The target is an archaeal MIP18 family-like domain-containing protein.

Target sequence: MSMRQKRLQRRVLNVIRGWNDAHGTPLQNLIEGMEISDDATLTLHVCPSRPHCPCCLYDLQNLRENLLNTKGVERVQLEIVGIPDASRWTRTLNEE

Starting nanobody, numbered sequentially along the chain: QLQLVESGGGLVQAGGSLRLSCTASGRTNLMGWFRQGPGKEREFVASISRSGDTIYYADSVKGRFTISRDNAKNTLYLQMNSLKSEDTAVYYCAKIIRLPGTDEPPSPELVSVWGKGTRVTVSS

Predicted complex (target, then binder):
Amino acid sequence: MSMRQKRLQRRVLNVIRGWNDAHGTPLQNLIEGMEISDDATLTLHVCPSRPHCPCCLYDLQNLRENLLNTKGVERVQLEIVGIPDASRWTRTLNEE
Amino acid sequence: QLQLVESGGGLVQAGGSLRLSCTASGRTNLMGWFRQGPGKEREFVASISRSGDTIYYADSVKGRFTISRDNAKNTLYLQMNSLKSEDTAVYYCAKIIRLPGTDEPPSPELVSVWGKGTRVTVSS
């Protein structure tokens, strides 16, 4: 892994640490995986803590927007895992 | 909120064995153990994928420690054999953010959730 990719990883983790969901849970706790591609696409694998709560979808949308504004990040994909509606959440979060 | 609770630490003589347990309050993916010795930084010990198919050990414990998990009980284990004084540390259960395509052991900054820790003391 390059020094540039390591620096970008640290920057992304710092952004994530600054965010809690509407219920006070750090969003970092929901992250199961992270990938940064050569074209600066950031992919996060996220397992929501409350799969039936619409406010959790809103919190993830806001996190995605902040990550898109992070230096060195060109694209952000959130891959939802571990819940029954994972496919629909993934489409909703990434279509805008 | 995901919580990780360790148990099984204690005082043991060199050459002895201990088994650590960590119970998670919910589903987890990549999990592992870290430890912090006196005056040292936290260091990676071992990790295991959810399926159990991908296991990694720090060189210092390879052959002596065995990581395993029981997904039905949401429990992670560390069997520690042939203990040495340098194994004295607080051992932490950890949920680790997975990074594909790397040979490097996970650094502490990739840990998304830490347990409270359990103390292991190895006496001579």

All structures and mutational effects described here come from computation, not from experiment.

Step 1 tries I97F/L110F, exchanging two aliphatic side chains in the binder's CDR3 loop for aromatic rings. The starting design has no reliable placement on the target, so its residues have no assignable contacts. The calculation disfavors the pair. The mutant cannot be placed reliably either, and the start remains the running best.

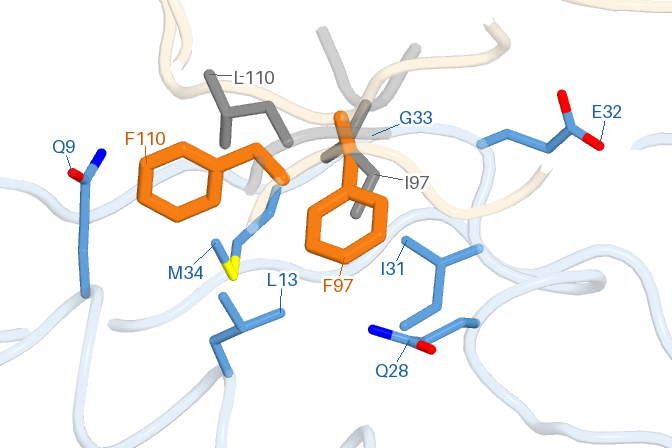
I97F/L110F, with old side chains in gray, new ones in orange and target residues, including Leu13, Gln28 and Met34, in blue. The close-ups each come from a single predicted structure, whose polar contacts are dashed; the discussion ignores those that don't recur across predictions.

Step 2, R98Y/E109D, replaces a CDR3 arginine with a neutral aromatic and shortens an acid later in the loop. The effect is predicted to be neutral, and neither mutation is kept. The binding mode stays uncertain.

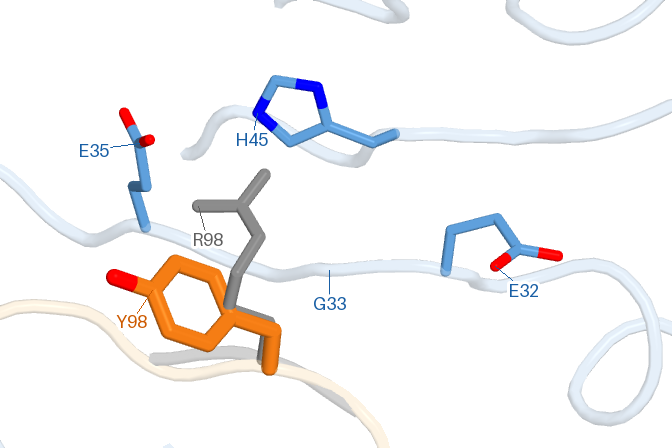
R98Y beside target Glu32, Gly33, Glu35 and His45.

In step 3, N29R/I97E puts a positive charge in CDR1 and a negative one in place of a hydrophobic CDR3 residue. Computed binding goes down, with no dependable interface to show why.

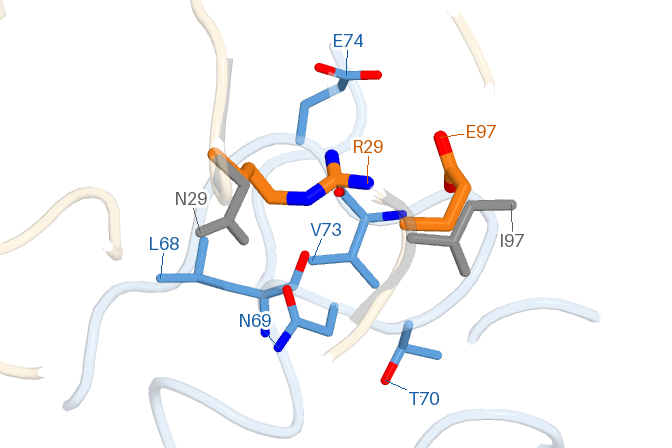
N29R/I97E near target Leu68, Asn69 and Glu74, with the old binder overlaid on the new pose.

Step 4 turns two CDR3 acids into amides with E104Q/E109N, removing charge while retaining polarity. This is computed to be unfavorable. The charges may be useful, although no target partners can be identified.

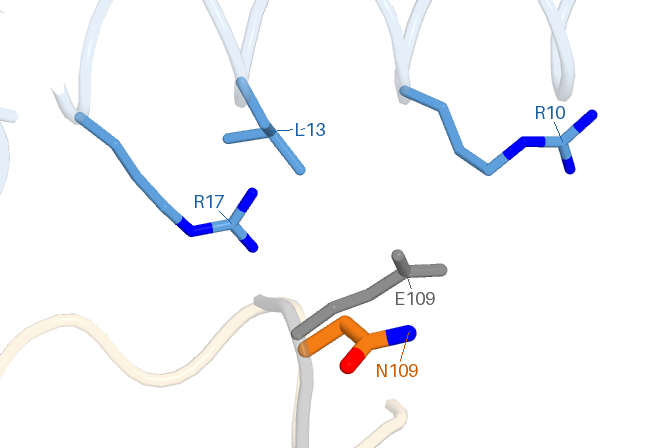
E109N with target Arg10, Leu13 and Arg17.

Step 5, E109D/S112D, shortens one acid and adds another near the end of CDR3. The combination is predicted to be deleterious, so extra negative charge does not appear sufficient to establish an interface.

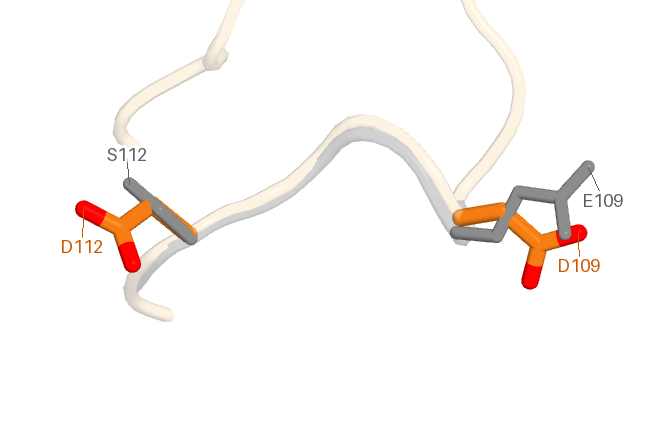
E109D/S112D, with the old binder overlaid on the new pose and no target residue close enough to draw.

With E109Y/V113S, step 6 trades a CDR3 acid for an aromatic and a valine for a small polar residue. The calculation disfavors it, and the binder's position remains unresolved.

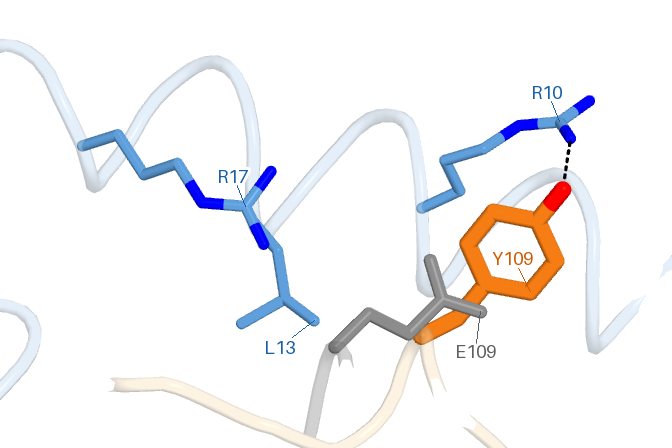
E109Y alongside target Arg10, Leu13 and Arg17.

Step 7 applies K95T/I96S at the start of CDR3, where a long basic side chain and a branched hydrophobic one give way to small alcohols. Computed binding falls, without a trustworthy structure to explain it.

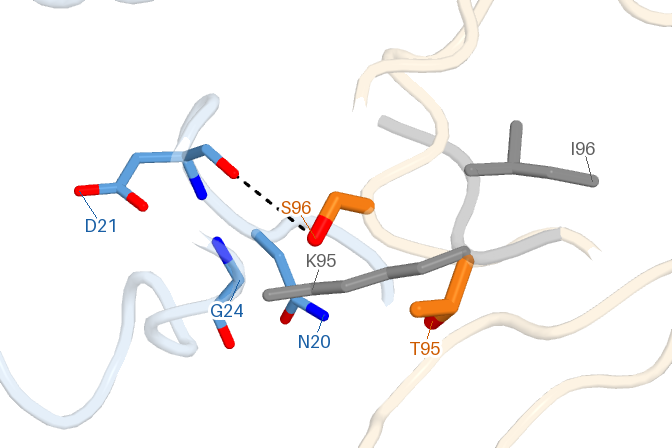
K95T/I96S near target Asn20, Asp21 and Gly24, with the old binder superposed on the new pose.

In step 8, I97H/S112L makes one end of CDR3 more polar and the other more hydrophobic. The exchange is computed to be unfavorable. The effects of the two mutations cannot be separated.

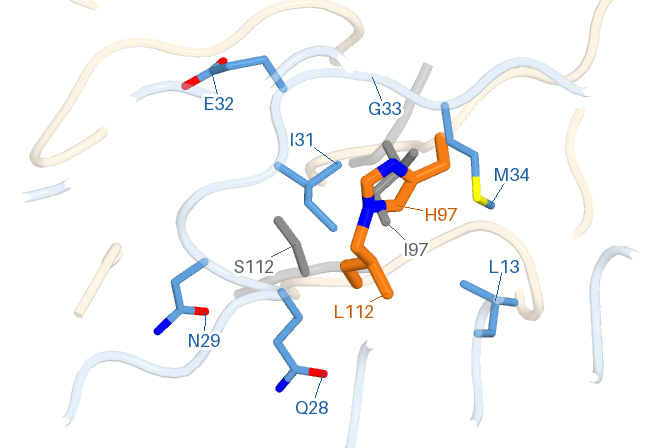
I97H/S112L with target Gln28, Asn29, Ile31 and Met34.

Step 9, K95I/V111D, removes a positive charge from CDR3 and introduces a negative one. It is predicted to be deleterious, and the more acidic loop still finds no definite site.

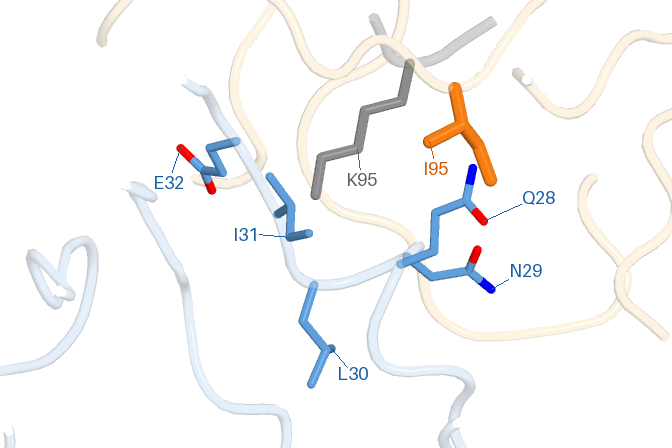
K95I beside the target stretch from Gln28 to Glu32.

Step 10 tests L99P/E109Y, replacing a CDR3 leucine and glutamate. The calculation disfavors the pair. Proline restricts the backbone and removes a hydrogen-bond donor, but the complex is too uncertain to blame either effect.

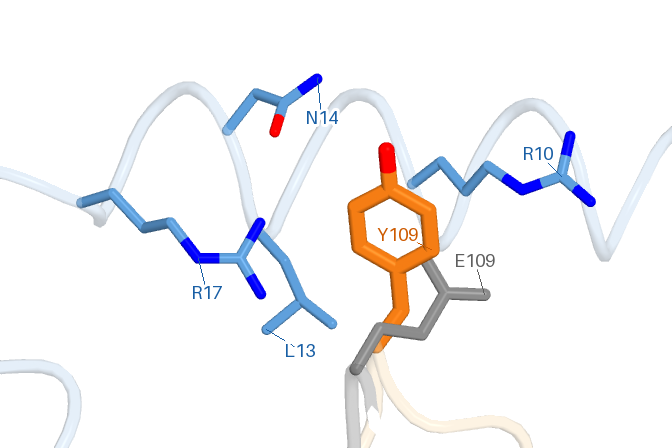
E109Y with target Arg10, Leu13, Asn14 and Arg17.

In step 11, I97L/E109R moves the branch point of one CDR3 side chain and reverses the charge of another. Computed binding drops. Charge reversal is the bigger chemical change, though it is not tested alone.

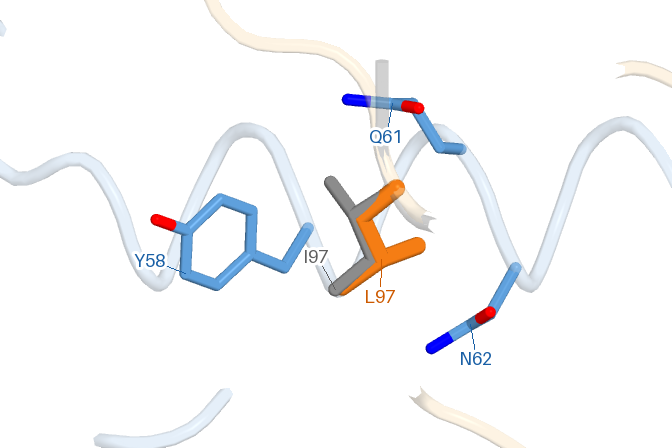
I97L near target Tyr58, Gln61 and Asn62, with the old binder laid over the new pose.

Step 12, R27K/K95H, alters a basic residue in each of CDR1 and CDR3, keeping the first charge and largely removing the second. The change is computed to be unfavorable, and no credible contacts emerge.

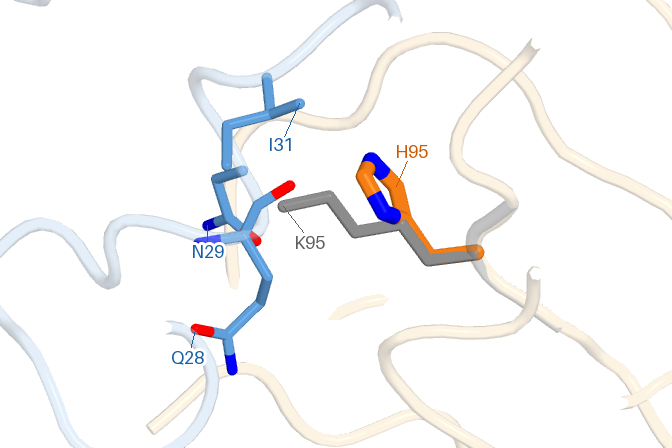
K95H near target Gln28, Asn29 and Ile31, with the old binder superposed on the new pose.

Step 13 uses I97L/V111G to reshape one hydrophobic CDR3 side chain and delete another. This is predicted to be deleterious, perhaps because glycine loosens the loop. The starting sequence is still the running best.

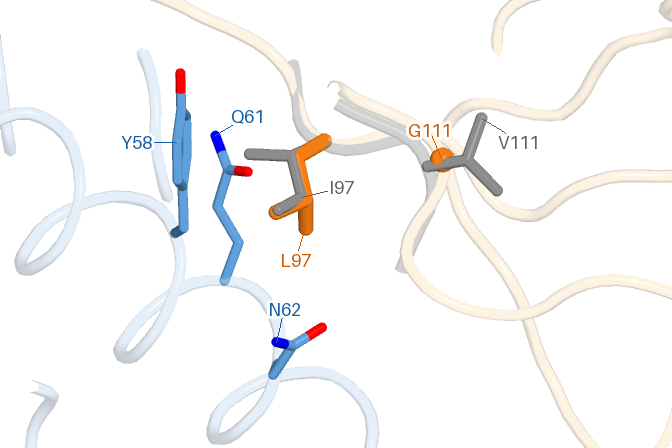
I97L/V111G near target Tyr58, Gln61 and Asn62, with the old binder overlaid on the new pose.

Step 14, P100I/E109D, replaces a CDR3 proline and shortens a glutamate, neither with assignable contacts. Computed binding goes up sharply, and this becomes the running best. The binder now has a well-defined position. Its Ile100 makes a main-chain hydrogen bond with the backbone of target Met34 and rests against Met34, Glu35 and His45, all in target strands. The backbone of binder Asp109 hydrogen-bonds to Arg17 in a target helix.

Proline has no backbone NH, so replacing it plausibly lets CDR3 pair with the target strand, and β-branched isoleucine suits an extended chain. E109D brought no gain with other partners in steps 2 and 5, which points toward P100I, although no variant isolates it.

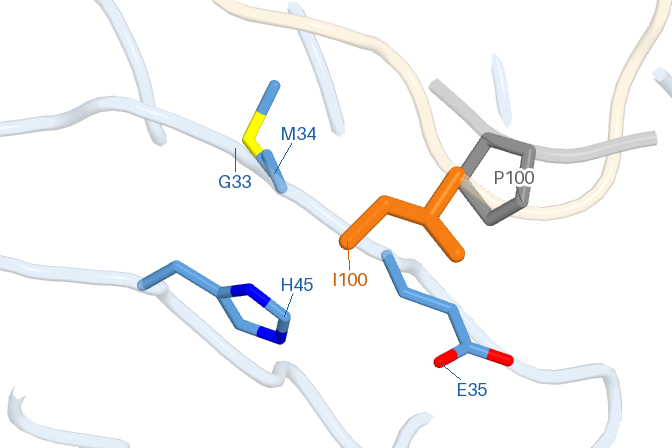
P100I with target Gly33, Met34, Glu35 and His45.

Step 15 applies L99W/D109E. Binder Leu99 lies against target Gln9 and Met34, while Asp109 meets target Arg17 through its own backbone. The pair is favored by the calculation and carried forward. Trp99 keeps both of leucine's partners and also reaches target Val12, and Glu109 retains the backbone bond. Elsewhere, binder Ile97, Glu104 and Leu110 gain contact with target Met34, Met1 and Leu13, respectively. The larger indole probably fills the space between the target's helix and strand more fully, though the longer acid may contribute.

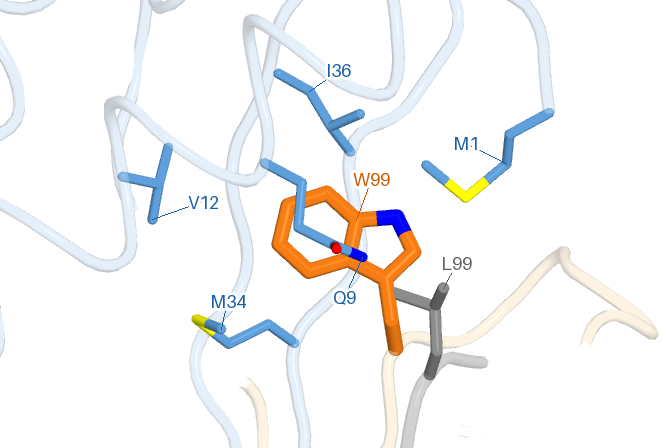
L99W among target Met1, Gln9, Val12, Met34 and Ile36.

Step 16 is N29L/W99L. Binder Asn29, in CDR1, touches and hydrogen-bonds to target Glu32, and Trp99 contacts target Gln9, Val12 and Met34. The mutations are predicted to be deleterious and are dropped. Leu29 still touches Glu32 but has no side-chain donor, and Leu99 falls short of Val12. Binder Arg27 loses its salt bridge to Glu32, and the contacts of Glu104 and Leu110 with target Met1 and Leu13 disappear. Binder Lys95 gains a salt bridge to Glu32 and Glu109 reaches target Gln9 and Leu13, apparently without compensating. Either the lost polar bonding or the smaller hydrophobic surface could be responsible.

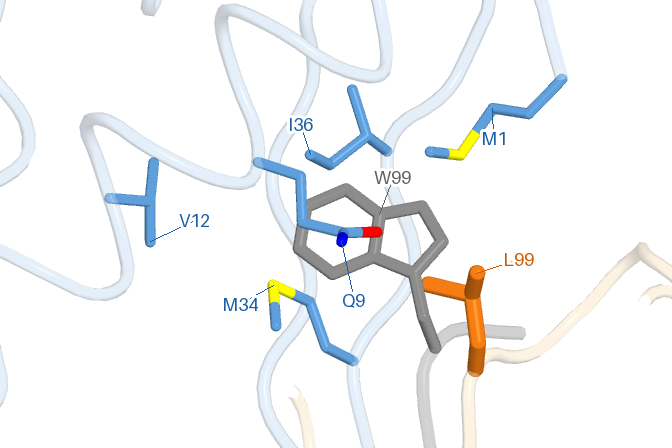
W99L among target Met1, Gln9, Val12, Met34 and Ile36.

Step 17 introduces L30D/E109D. Binder Leu30, in CDR1, has no lasting contact with the target, and Glu109 bonds to target Arg17 through its own backbone. The pair is predicted to be beneficial and joins the running best. Asp109 now forms a salt bridge with Arg17, while its backbone hydrogen-bonds to target Gln28. Asp30 has no consistent partner, so direct contacts do not explain any part it plays.

Other binder residues adjust: Arg27 settles against target Glu32, Asn29 shifts its hydrogen bond to that residue's backbone, and Ile97 reaches target Gln28. Binder Lys95 gives up its bonds to the backbone of target Asn29 and Ile31. The shorter acid may suit Arg17 in this arrangement, but the reverse mutation was part of a favorable pair in step 15, so aspartate is not established as better in itself.

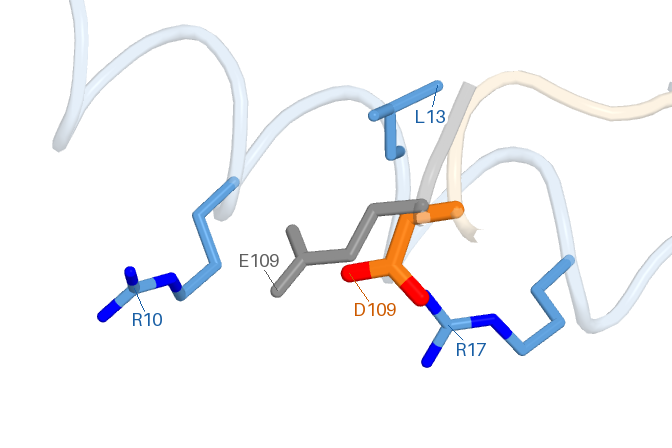
E109D with target Arg10, Leu13 and Arg17.

Step 18 tests I97T/R98Y. Binder Ile97 nestles against target Gln28, Ile31, Gly33 and Met34, and Arg98 pairs its backbone with those of target Glu32 and Met34. The calculation strongly disfavors the mutant, which is discarded. It no longer has a reliable binding mode. Threonine is smaller and more polar than isoleucine and probably fits this patch poorly. Tyrosine could in principle keep the backbone bonds, but it removes a positive charge near an acidic strand. The neutral result with R98Y in step 2 offers little guidance, since there was then no defined interface to lose.

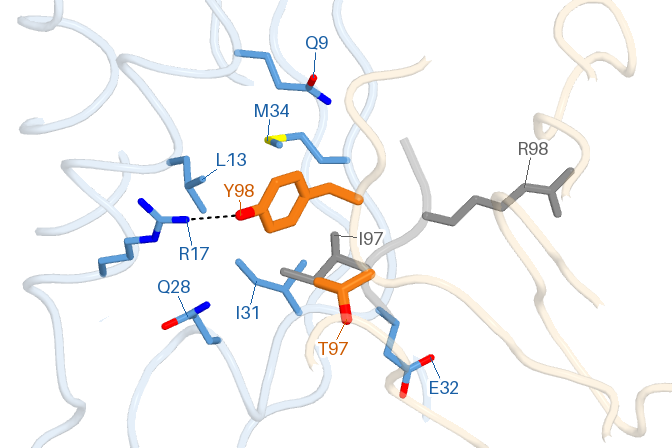
I97T/R98Y with target Gln28, Ile31, Glu32 and Met34.

Step 19 tries I96L/I97H. Binder Ile96 only grazes target Glu32, whereas Ile97 covers the patch around target Ile31 and Met34. Computed binding falls steeply, and the running best is unchanged. The complex again becomes too uncertain to assign contacts. A flat, polar histidine is probably a poor substitute for isoleucine here, although Leu96 could also disturb the loop.

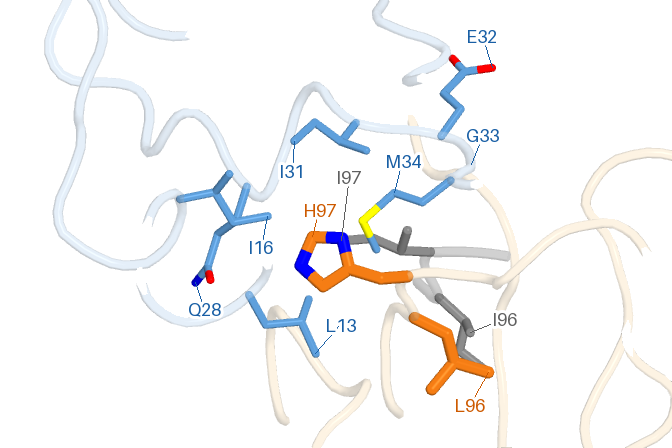
I96L/I97H with target Leu13, Gln28, Ile31, Glu32 and Met34.

The overall best is the design from step 17, which carries L30D/W99 in place of the original leucines together with P100I/E109D, or in full, L30D/L99W/P100I/E109D. Its interface is confidently modelled, and the calculation strongly favors it over the start.

Final sequence: QLQLVESGGGLVQAGGSLRLSCTASGRTNDMGWFRQGPGKEREFVASISRSGDTIYYADSVKGRFTISRDNAKNTLYLQMNSLKSEDTAVYYCAKIIRWIGTDEPPSPDLVSVWGKGTRVTVSS

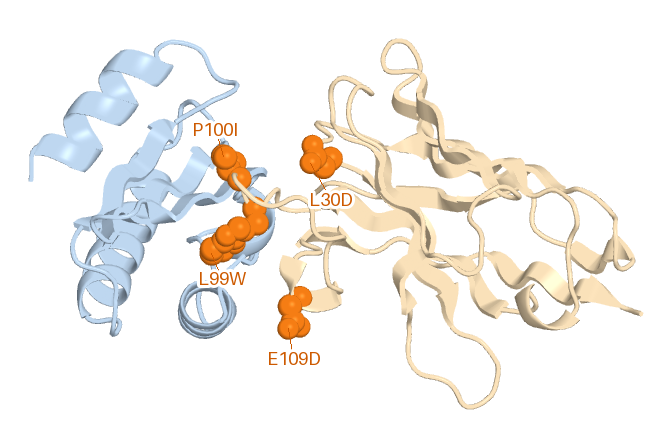
The final complex, with the target in pale blue, the binder in pale orange and side chains that differ from the start as orange spheres.

Against this target, the predictions favor a CDR3 that pairs with the strand at target Glu32 to Met34 through the backbones of binder residues 98 and 100. Hydrophobic side chains support the pairing: isoleucine at 97 against target Ile31 and Met34, tryptophan at 99 against Gln9 and Met34, and isoleucine at 100 against Met34 and Glu35.

Around this core, the favored design matches charges. Binder Glu104 and Asp109 form salt bridges with target Lys6 and Arg17, while binder Arg27, Arg50 in CDR2 and the polar Asn29 engage target Glu32. Binder Leu110 covers target Leu13, and residues 111 to 113 meet target Gln28 and Asn29.

The predictions argue against proline in the pairing segment, polar replacements for binder Ile97, loss of the acid at 109, and shrinking Trp99 while making position 29 nonpolar. Because the mutations come in pairs, each single-position preference remains an inference.